The target was a DUF1801 domain-containing protein from Chitinophaga.

Target sequence: MPGNINTPQAYIAQLEPARQVPFLRIWHILQQYIPKGFQEQLSYGMPGFVVPHTLYPAGYHADPKLPLPFASLAAQKNYISLYYMGFMDETVLEWFAQQWEQMTGKQPDIGKCCLRFKKTTPVPDALLAQLAAKLTPEQWIGVYEKGLGR

Starting nanobody, numbered sequentially along the chain: QVQLVESGGGSVQAGGSLRLSCAASGTTLSDYNLGWFRQAPGKEREGVAALITNDDTAYYADSVKGRFTVSLDNAKNTVYLQMNSLKPEDTALYYCAASTWPFVRVGYEKEYNYWGQGTQVTVSA

Here is the predicted structure of the unmutated complex.
């Protein structure tokens, strides 16, 4: 099944067709609204967006050969996981949770920068678009370095 | 204050099993990604396993795949390393570690913020 998964497109193509539809809805929002400067590629084996070394030569602190991760999307057994590293900024997280509650009447399922979408989870496309556009690469680098104590 | 304490180490003959435990205080382990490392005498510390607690996905070093299993018991706030089919080469001081990063890989020590003191495992031929 997952043989030569080396691009976001290949990852998505390996999903069962019924799972592709909800995944692509979220993925296309990310592709459309993630700010310029981030680069689309696999990140930790998942379709994602990173800060390329041309913009952040230091790269990822745990493995500098890797570009700094920002966001990624995974199809899990029973849900879709959106990893959005901008949630490390408490202001971003609080804003998103408040907006999500206003639109859905419920708290979002977020832990460790991971927003989970179960089959019954409403997908508030406009809010996801706002989240995707929330941080530029420079702003994300700032949040990241603050988290490292730099 | 986050504290991690390993237990369950000991001596066992080759082919035997041990289960290591790592209990946490001052935090909830499901809020972190988790890892196990080991250091044999005269060698550098190496990764054994990593657990992504958001989706319960585990990764293992090649040398332990199929023999070791990592799991988290949320009710006991304890992560386990079940070690089966133990070999003399598994003799080491075993450490648990916790990470505030959304992802971790096996053996990437800089991804882990908190570490236990270690528990000794000795496997005799």
């Amino acid at each position: 099944m997952p043989g030569n998964i080396n691009t976001p497109q290949a990852y998505i193509a390996q999903l069962e067709p019924a799972r592709q539809v909800p995944f692509l809805r979220i993925w296309h929002i990310l592709q459309q609204y993630i700010p310029k400067g981030f680069q689309e590629q696999l990140s930790y084996g998942m379709p994602g967006f990173v800060v390329p070394h041309t913009l952040y030569p230091a790269g990822y602190h745990a493995d500098p050969k890797l570009p700094l991760p920002f966001a990624s999307l995974a199809a899990q057994k029973n849900y879709i996981s959106l990893y959005y590293m901008g949630f490390m900024d408490e202001t971003v997280l609080e804003w998103f949770a408040q907006q999500w509650e206003q639109m859905t009447g419920k708290q979002p399922d977020i832990g460790k920068c991971c927003l989970r979408f179960k089959k019954t989870t409403p997908v508030p496309d406009a809010l996801l678009a706002q989240l995707a556009a929330k941080l530029t690469p420079e702003q994300w680098i700032g949040v990241y370095e603050k988290g490292l104590g730099r | 204050q986050v504290q991690l304490v390993e237990s369950g180490g000991g001596s066992v003959q080759a082919g035997g099993s041990l289960r290591l435990s790592c209990a946490a205080s001052g935090t909830t382990l499901s809020d972190y990604n988790l890892g196990w490392f080991r250091q044999a005498p005269g060698k550098e510390r190496e990764g054994v396993a990593a657990l992504i607690t958001n989706d319960d996905t585990a990764y293992y070093a090649d040398s332990v795949k199929g023999r070791f299993t990592v799991s988290l018991d949320n009710a006991k706030n304890t992560v386990y390393l079940q070690m089966n089919s133990l070999k003399p080469e598994d003799t080491a001081l075993y450490y648990c570690a916790a990470s505030t990063w959304p992802f971790v890989r096996v053996g990437y020590e800089k991804e882990y913020n908190y570490w236990g003191q270690g528990t000794q495992v000795t496997v005799s031929a």

None of these binders was made or tested, so every structure and binding effect described here is a prediction.

## Design 1: Phe103 to Ile

According to the prediction, changing Phe103 to Ile in the nanobody's CDR3 loop gave better binding than the starting design. The phenylalanine had rested against the target's Tyr44, Met46 and Tyr83. Isoleucine kept the tyrosines and traded Met46 for Met85.

Nearby, the binder's Trp101 left the target's Leu148, settled against Tyr60 and formed hydrogen bonds to Tyr44 and Tyr60, while the binder's Glu111 lost its bond to Tyr44. A smaller aliphatic side chain may have fitted this hydrophobic patch more easily than a rigid ring. This design became the current lead.

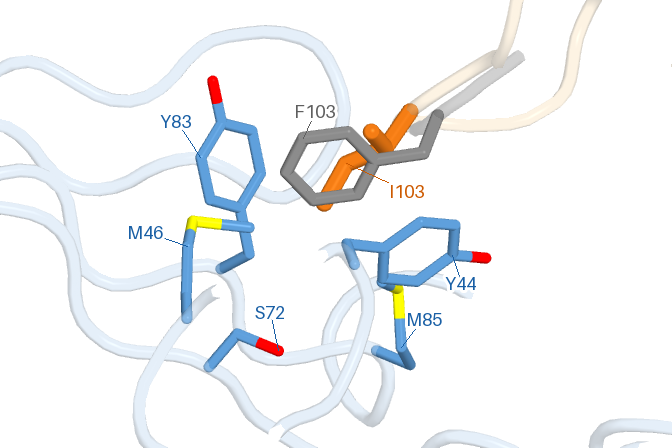
Phe103 to Ile, with the old side chain in gray, the new one in orange, and target residues Tyr44, Met46, Ser72, Tyr83 and Met85 in blue. Each close-up shows one of several predicted models, with close polar atoms joined by dashes; the discussion ignores those that don't recur across predictions.

## Design 2: Arg105 to Lys

Swapped into the current lead, Arg105 to Lys in CDR3 impaired predicted binding. Lysine kept the positive charge and still lay against the target's Tyr44. The binder's Glu111 regained its hydrogen bond to that tyrosine, but Ile103 slipped off the target's Met85. Charge alone evidently could not stand in for arginine, and the edit was dropped.

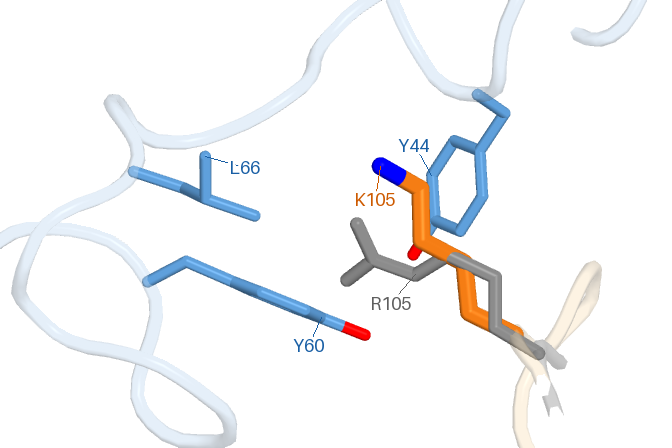
Arg105 to Lys, with the target's Tyr44, Tyr60 and Leu66.

## Design 3: Tyr32 to Glu

The computed outcome of Tyr32 to Glu, in CDR1, was no real change in binding. An acid might seem a natural partner for the target's Lys112, but glutamate, like tyrosine, only grazed it. The binder's Thr100 gained a backbone hydrogen bond to that lysine, while Asn54 stopped packing against it. Tyr32 stayed.

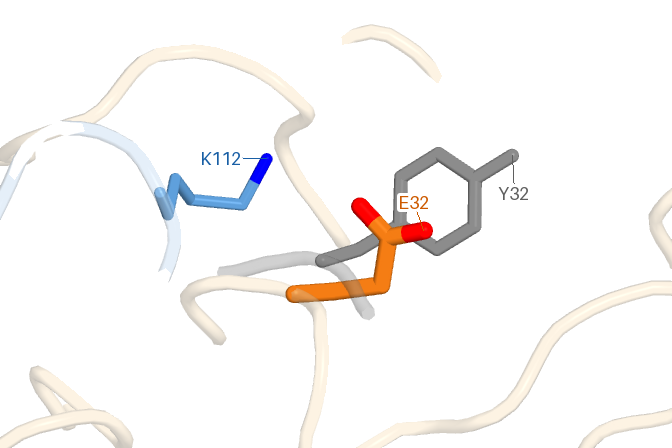
Tyr32 to Glu, with the target's Lys112.

## Design 4: Pro102 to Ile

With Pro102 changed to Ile in CDR3, predicted recognition of the target was far poorer than in the current lead. Proline had nestled against the target's Met85 and Cys113. The variant could not be placed reliably on the target, so its contacts were unknown. Isoleucine may have been too bulky, or the loop may have needed proline's constrained backbone. The edit was discarded.

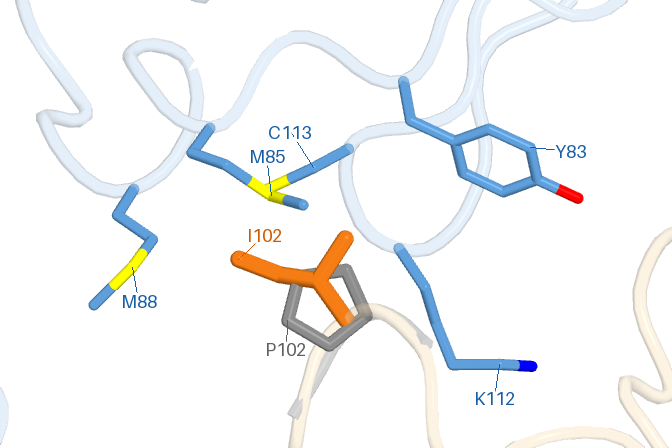
Pro102 to Ile, with the target's Tyr83, Met85, Met88, Lys112 and Cys113.

## Design 5: Pro102 to Ala

The Pro102 to Ala variant showed reduced binding in the model. Alanine still touched the target's Met85 but no longer reached Cys113. The binder's Trp101 lost its hydrogen bond to the target's Tyr44, although Asn54 gained a backbone bond to Tyr79. With both a larger and a smaller replacement faring worse, proline probably offered a close fit as well as a brace for the loop. It was retained.

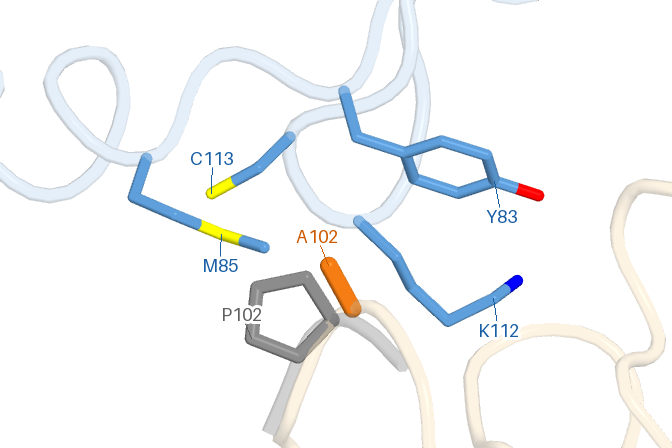
Pro102 to Ala, with the target's Tyr83, Met85, Lys112 and Cys113.

## Design 6: Lys110 to Tyr

The Lys110 to Tyr variant, another CDR3 edit, was predicted to bind worse than the current lead. Like lysine, tyrosine packed against the target's Ala62 and bonded to His61 through its backbone. The losses came elsewhere: the binder's Ile103 left the target's Met85, and Tyr108 left Ala62. The ring may have nudged the loop out of position, and it was not kept.

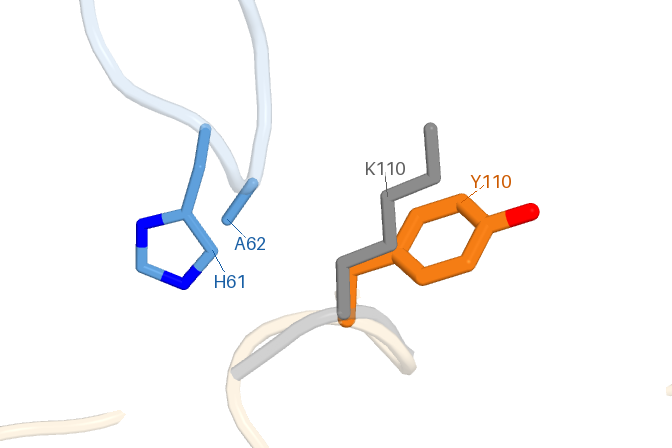
Lys110 to Tyr, with the target's His61 and Ala62.

## Design 7: Lys110 to Arg

Introducing Lys110 to Arg did not appreciably alter predicted binding. Arginine kept the contact with the target's Ala62 and made a hydrogen bond to the backbone of His61, whereas lysine had used its own backbone to bond with that residue. A long, flexible, basic side chain seemed to suit this spot better than a ring. With nothing gained, Lys110 remained.

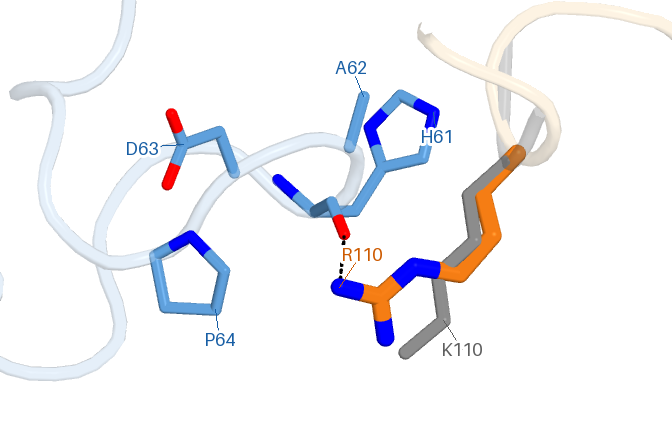
Lys110 to Arg, with the target's His61, Ala62, Asp63 and Pro64.

## Design 8: Asp55 to Gly

The outcome of Asp55 to Gly, in CDR2, was a predicted loss of binding. In the current lead, the aspartate formed hydrogen bonds with the target's Gln76 and Tyr83 and leaned on Tyr79. Glycine, with no side chain to accept those bonds, merely brushed Tyr79 and Arg116. The binder's Trp101 also lost its bond to the target's Tyr44. The carboxylate appeared to be a useful polar anchor, and it stayed.

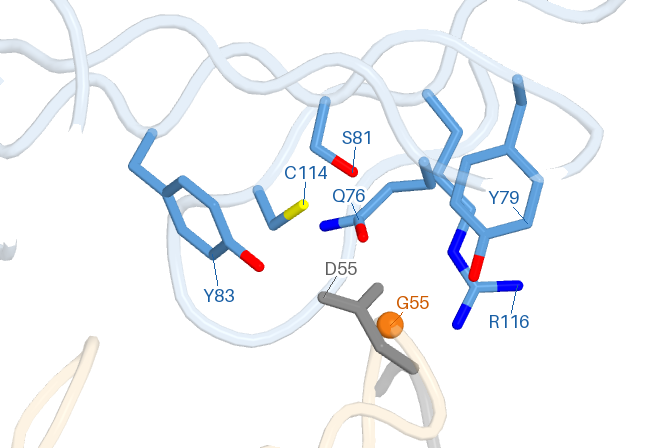
Asp55 to Gly, with the target's Gln76, Tyr79, Ser81, Tyr83, Cys114 and Arg116.

## Design 9: Asn54 to Leu

In the Asn54 to Leu variant, modelled recognition was about equal to that of the current lead. This CDR2 asparagine had bonded to the backbone of the target's Gly111, packed against Lys112 and used its own backbone to bond with Arg116. Leucine replaced all this with packing against Gly111, Cys114 and Arg116, and the binder's Asp55 lost its bond to the target's Tyr83. The new packing may have offset the lost hydrogen bonds. The edit was not carried forward.

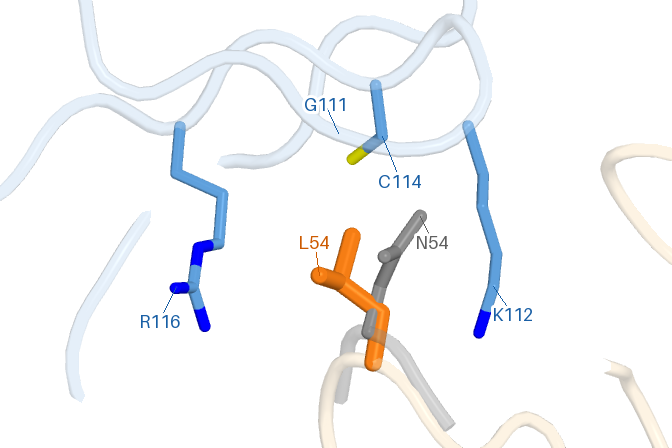
Asn54 to Leu, with the target's Gly111, Lys112, Cys114 and Arg116.

## Design 10: Thr100 to Leu

The Thr100 to Leu variant showed weaker predicted binding. Neither side chain made a consistent contact with the target from this CDR3 position, so the contacts did not explain the loss. An effect on the loop's own shape was one possibility. Thr100 was kept.

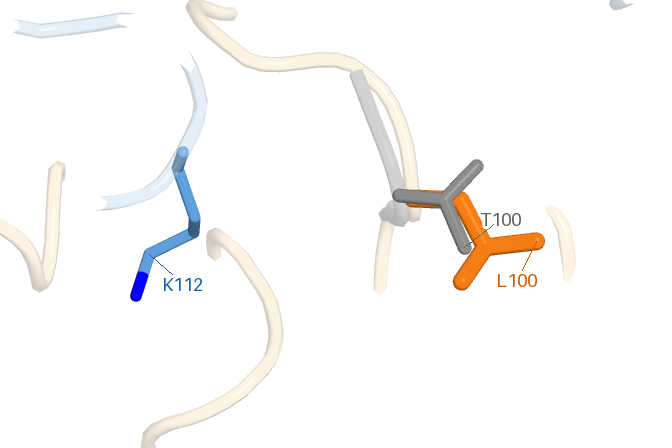
Thr100 to Leu, with the target's Lys112.

## Design 11: Asp31 to Gly

According to the prediction, the Asp31 to Gly variant bound much like the current lead. Both residues only skimmed the target's Lys112 from CDR1. As at position 32, an acid near that lysine seemed to count for little without a close interaction. The current lead was unchanged.

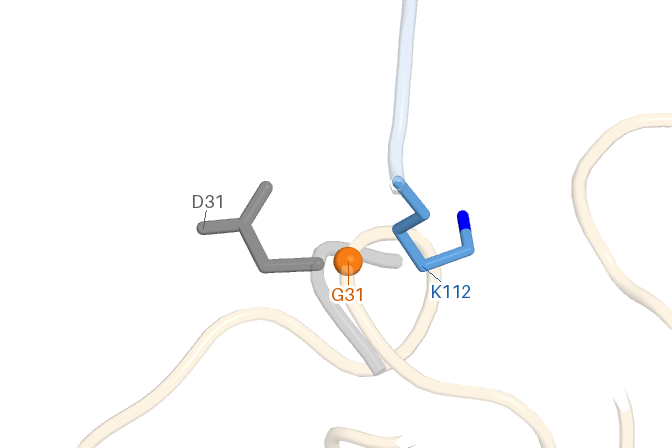
Asp31 to Gly, with the target's Lys112.

## Design 12: Arg105 to Ile

Placed in the current lead, Arg105 to Ile impaired computed binding. Isoleucine still packed against the target's Tyr44, but the binder's Trp101 shifted back toward Leu148, giving up its hydrogen bonds to Tyr44 and Tyr60 and its packing on Tyr60. As with lysine, the cost seemed to come through other residues in the loop. The edit was set aside.

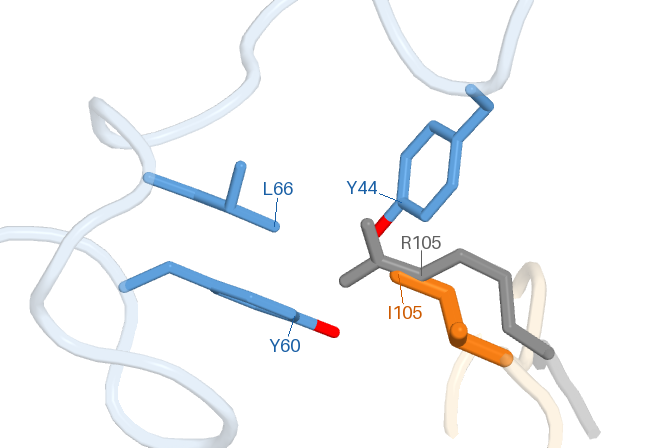
Arg105 to Ile, with the target's Tyr44, Tyr60 and Leu66.

## Design 13: Tyr108 to Leu

The predicted outcome of Tyr108 to Leu, in CDR3, was a gain in binding. Tyrosine had lain across the target's Ala62, Asp63 and Leu66. Leucine kept Ala62 and Asp63, while the binder's Arg105 took over the contact with Leu66 and formed a hydrogen bond to the target's Tyr44. Removing the ring may have made room for the arginine to settle in. This design, carrying Ile103 and Leu108, became the current lead.

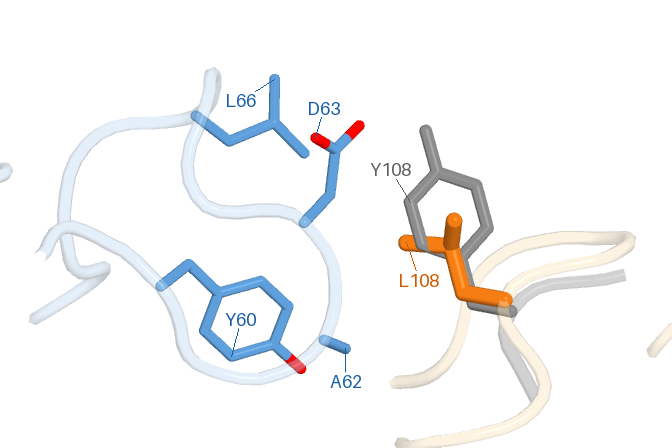
Tyr108 to Leu, with the target's Tyr60, Ala62, Asp63 and Leu66.

## Design 14: Ile103 to Leu

In the Ile103 to Leu variant, predicted recognition improved over the current lead. There, isoleucine was packing against only the target's Tyr44 and Tyr83. Leucine held those and also reached Met46 and Met85, combining the contacts that phenylalanine and isoleucine had each made. Leucine is the same size as isoleucine but branches farther from the backbone, which probably let it fill the patch more completely. The design with Leu103 and Leu108 became the current lead.

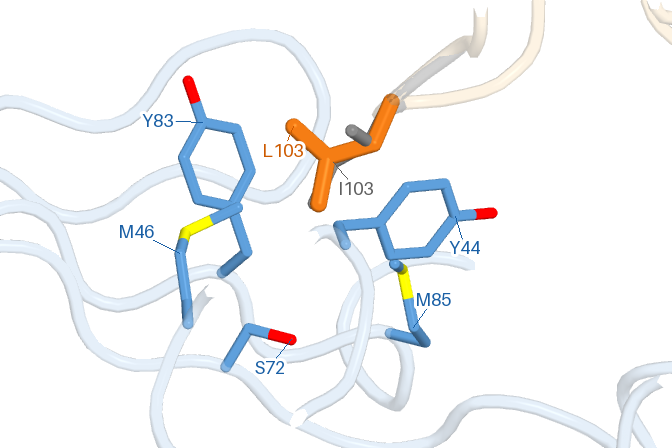
Ile103 to Leu, with the target's Tyr44, Met46, Ser72, Tyr83 and Met85.

## Design 15: Arg105 to Leu

The Arg105 to Leu variant showed essentially unchanged binding in the model. Leucine packed against the target's Tyr44 but lacked arginine's hydrogen bond to it and its contact with Leu66. Neither those contacts nor the charge therefore seemed essential. Lysine and isoleucine had been tried in an earlier lead, so the contrast could have reflected either side-chain shape or the changed surroundings. Arg105 stayed.

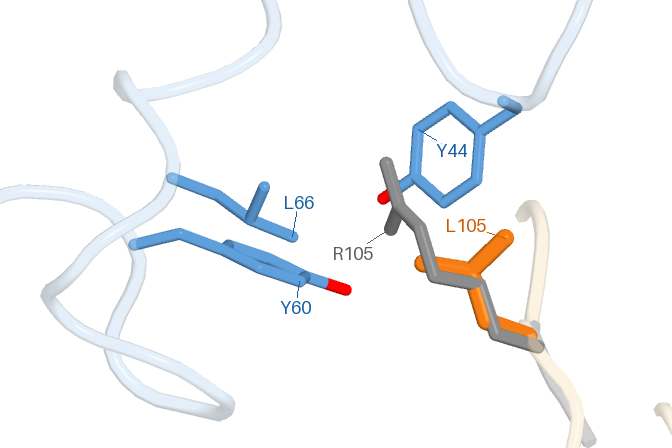
Arg105 to Leu, with the target's Tyr44, Tyr60 and Leu66.

## Design 16: Arg105 to Pro

The Arg105 to Pro variant was predicted to bind far worse than the current lead. Like leucine, proline kept only the packing against the target's Tyr44, but its effects spread further. The binder's Lys110 lost its backbone hydrogen bond to the target's His61, and Asp55 lost a bond to Tyr79, although Glu111 gained one to Tyr44. Proline restricts the backbone and lacks an amide hydrogen, so it probably distorted the loop. The edit was dropped.

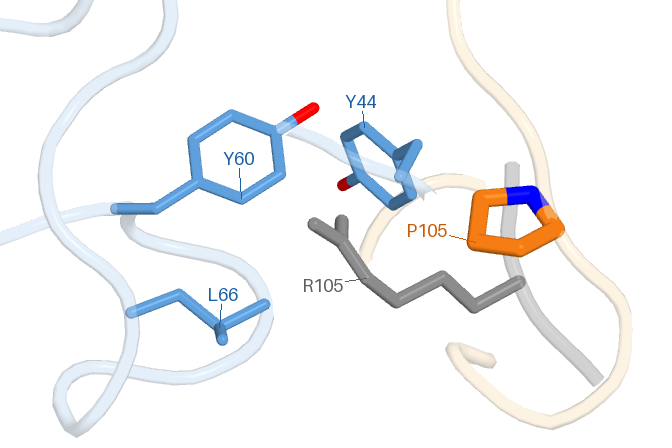
Arg105 to Pro, with the target's Tyr44, Tyr60 and Leu66.

## Design 17: Ser30 to Gly

Swapped into the current lead, Ser30 to Gly in CDR1 left predicted binding about the same. Serine bonded to the target's Lys112 through its backbone, and glycine did so too. The hydroxyl appeared dispensable, but removing it brought no benefit, so Ser30 remained.

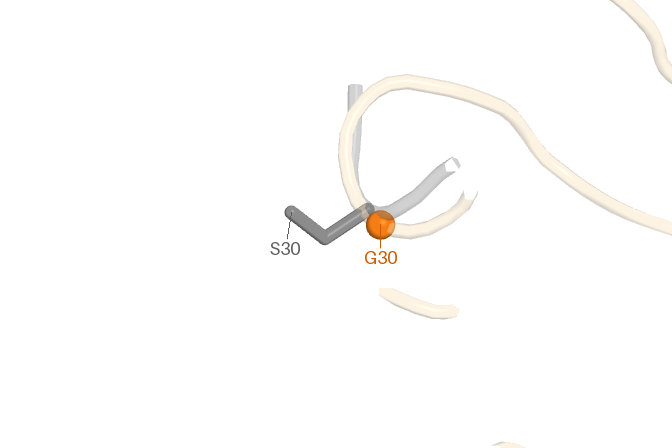
Ser30 to Gly, with no target residue near enough to be drawn.

## Design 18: Ser30 to Trp

The outcome of Ser30 to Trp was no real change in computed binding. The backbone hydrogen bond to the target's Lys112 persisted, and the large ring added no contact. With the smallest and largest side chains both tolerated, this position seemed to contribute through its backbone alone. The edit was not kept.

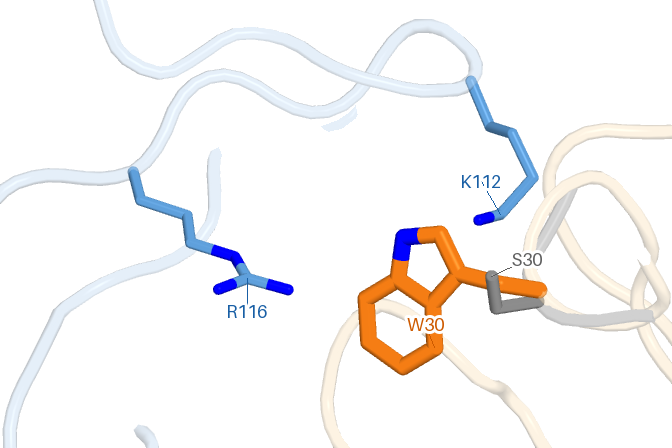
Ser30 to Trp, with the target's Lys112 and Arg116.

## What the predictions favored

The best design overall was design 14. It differed from the starting nanobody by Phe103 to Leu and Tyr108 to Leu, and was predicted to bind far better, with a confidently modelled interface.

Final sequence: QVQLVESGGGSVQAGGSLRLSCAASGTTLSDYNLGWFRQAPGKEREGVAALITNDDTAYYADSVKGRFTVSLDNAKNTVYLQMNSLKPEDTALYYCAASTWPLVRVGLEKEYNYWGQGTQVTVSA

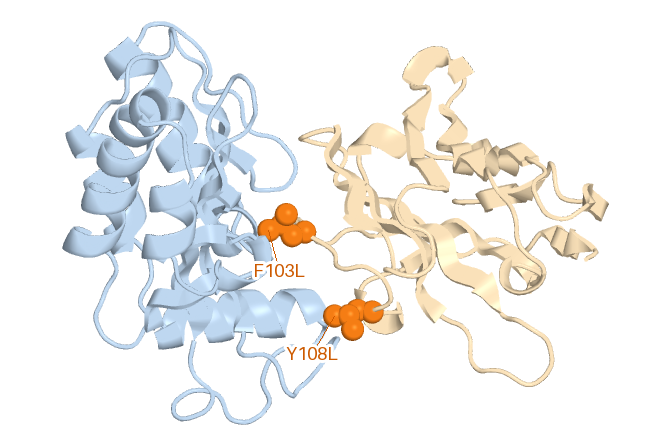
The whole final complex, with the target in pale blue, the binder in pale orange, and the side chains changed from the start, Leu103 and Leu108, as orange spheres.

The predictions favored a hydrophobic CDR3 core with closely fitting side chains. At binder position 103, leucine suited the target's Tyr44, Met46, Tyr83 and Met85 best, ahead of isoleucine and then phenylalanine. Position 102 called for proline, against the target's Met85, Met88 and Cys113. The binder's Trp101 packed against His61, Met88, Tyr144 and Leu148, though it was never edited and its importance was inferred from contacts alone.

Along the target's loop from Tyr60 to Leu66, the models preferred leucine to tyrosine at binder position 108, and lysine or arginine at 110. Arginine or leucine served at 105, beside the target's Tyr44. The binder's Glu111, also never edited, bonded to Tyr60.

CDR2 supplied the polar side of the interface. Asp55 was worth keeping, and in the final model it bonded to the target's Gln76, Tyr79, Ser81 and Tyr83. The binder's Thr53 and Asn54 bonded to Lys112, though position 54 also accepted leucine. CDR1 positions 30 to 32 tolerated every edit tried and rewarded none.

Above all, the predictions argued against isoleucine at 102 and proline at 105. They also disfavored alanine at 102, glycine at 55, leucine at 100, lysine or isoleucine at 105, and tyrosine at 110. In these models, the target rewarded well-fitted aliphatic side chains over aromatic rings at 103 and 108, on a CDR3 loop that kept its shape.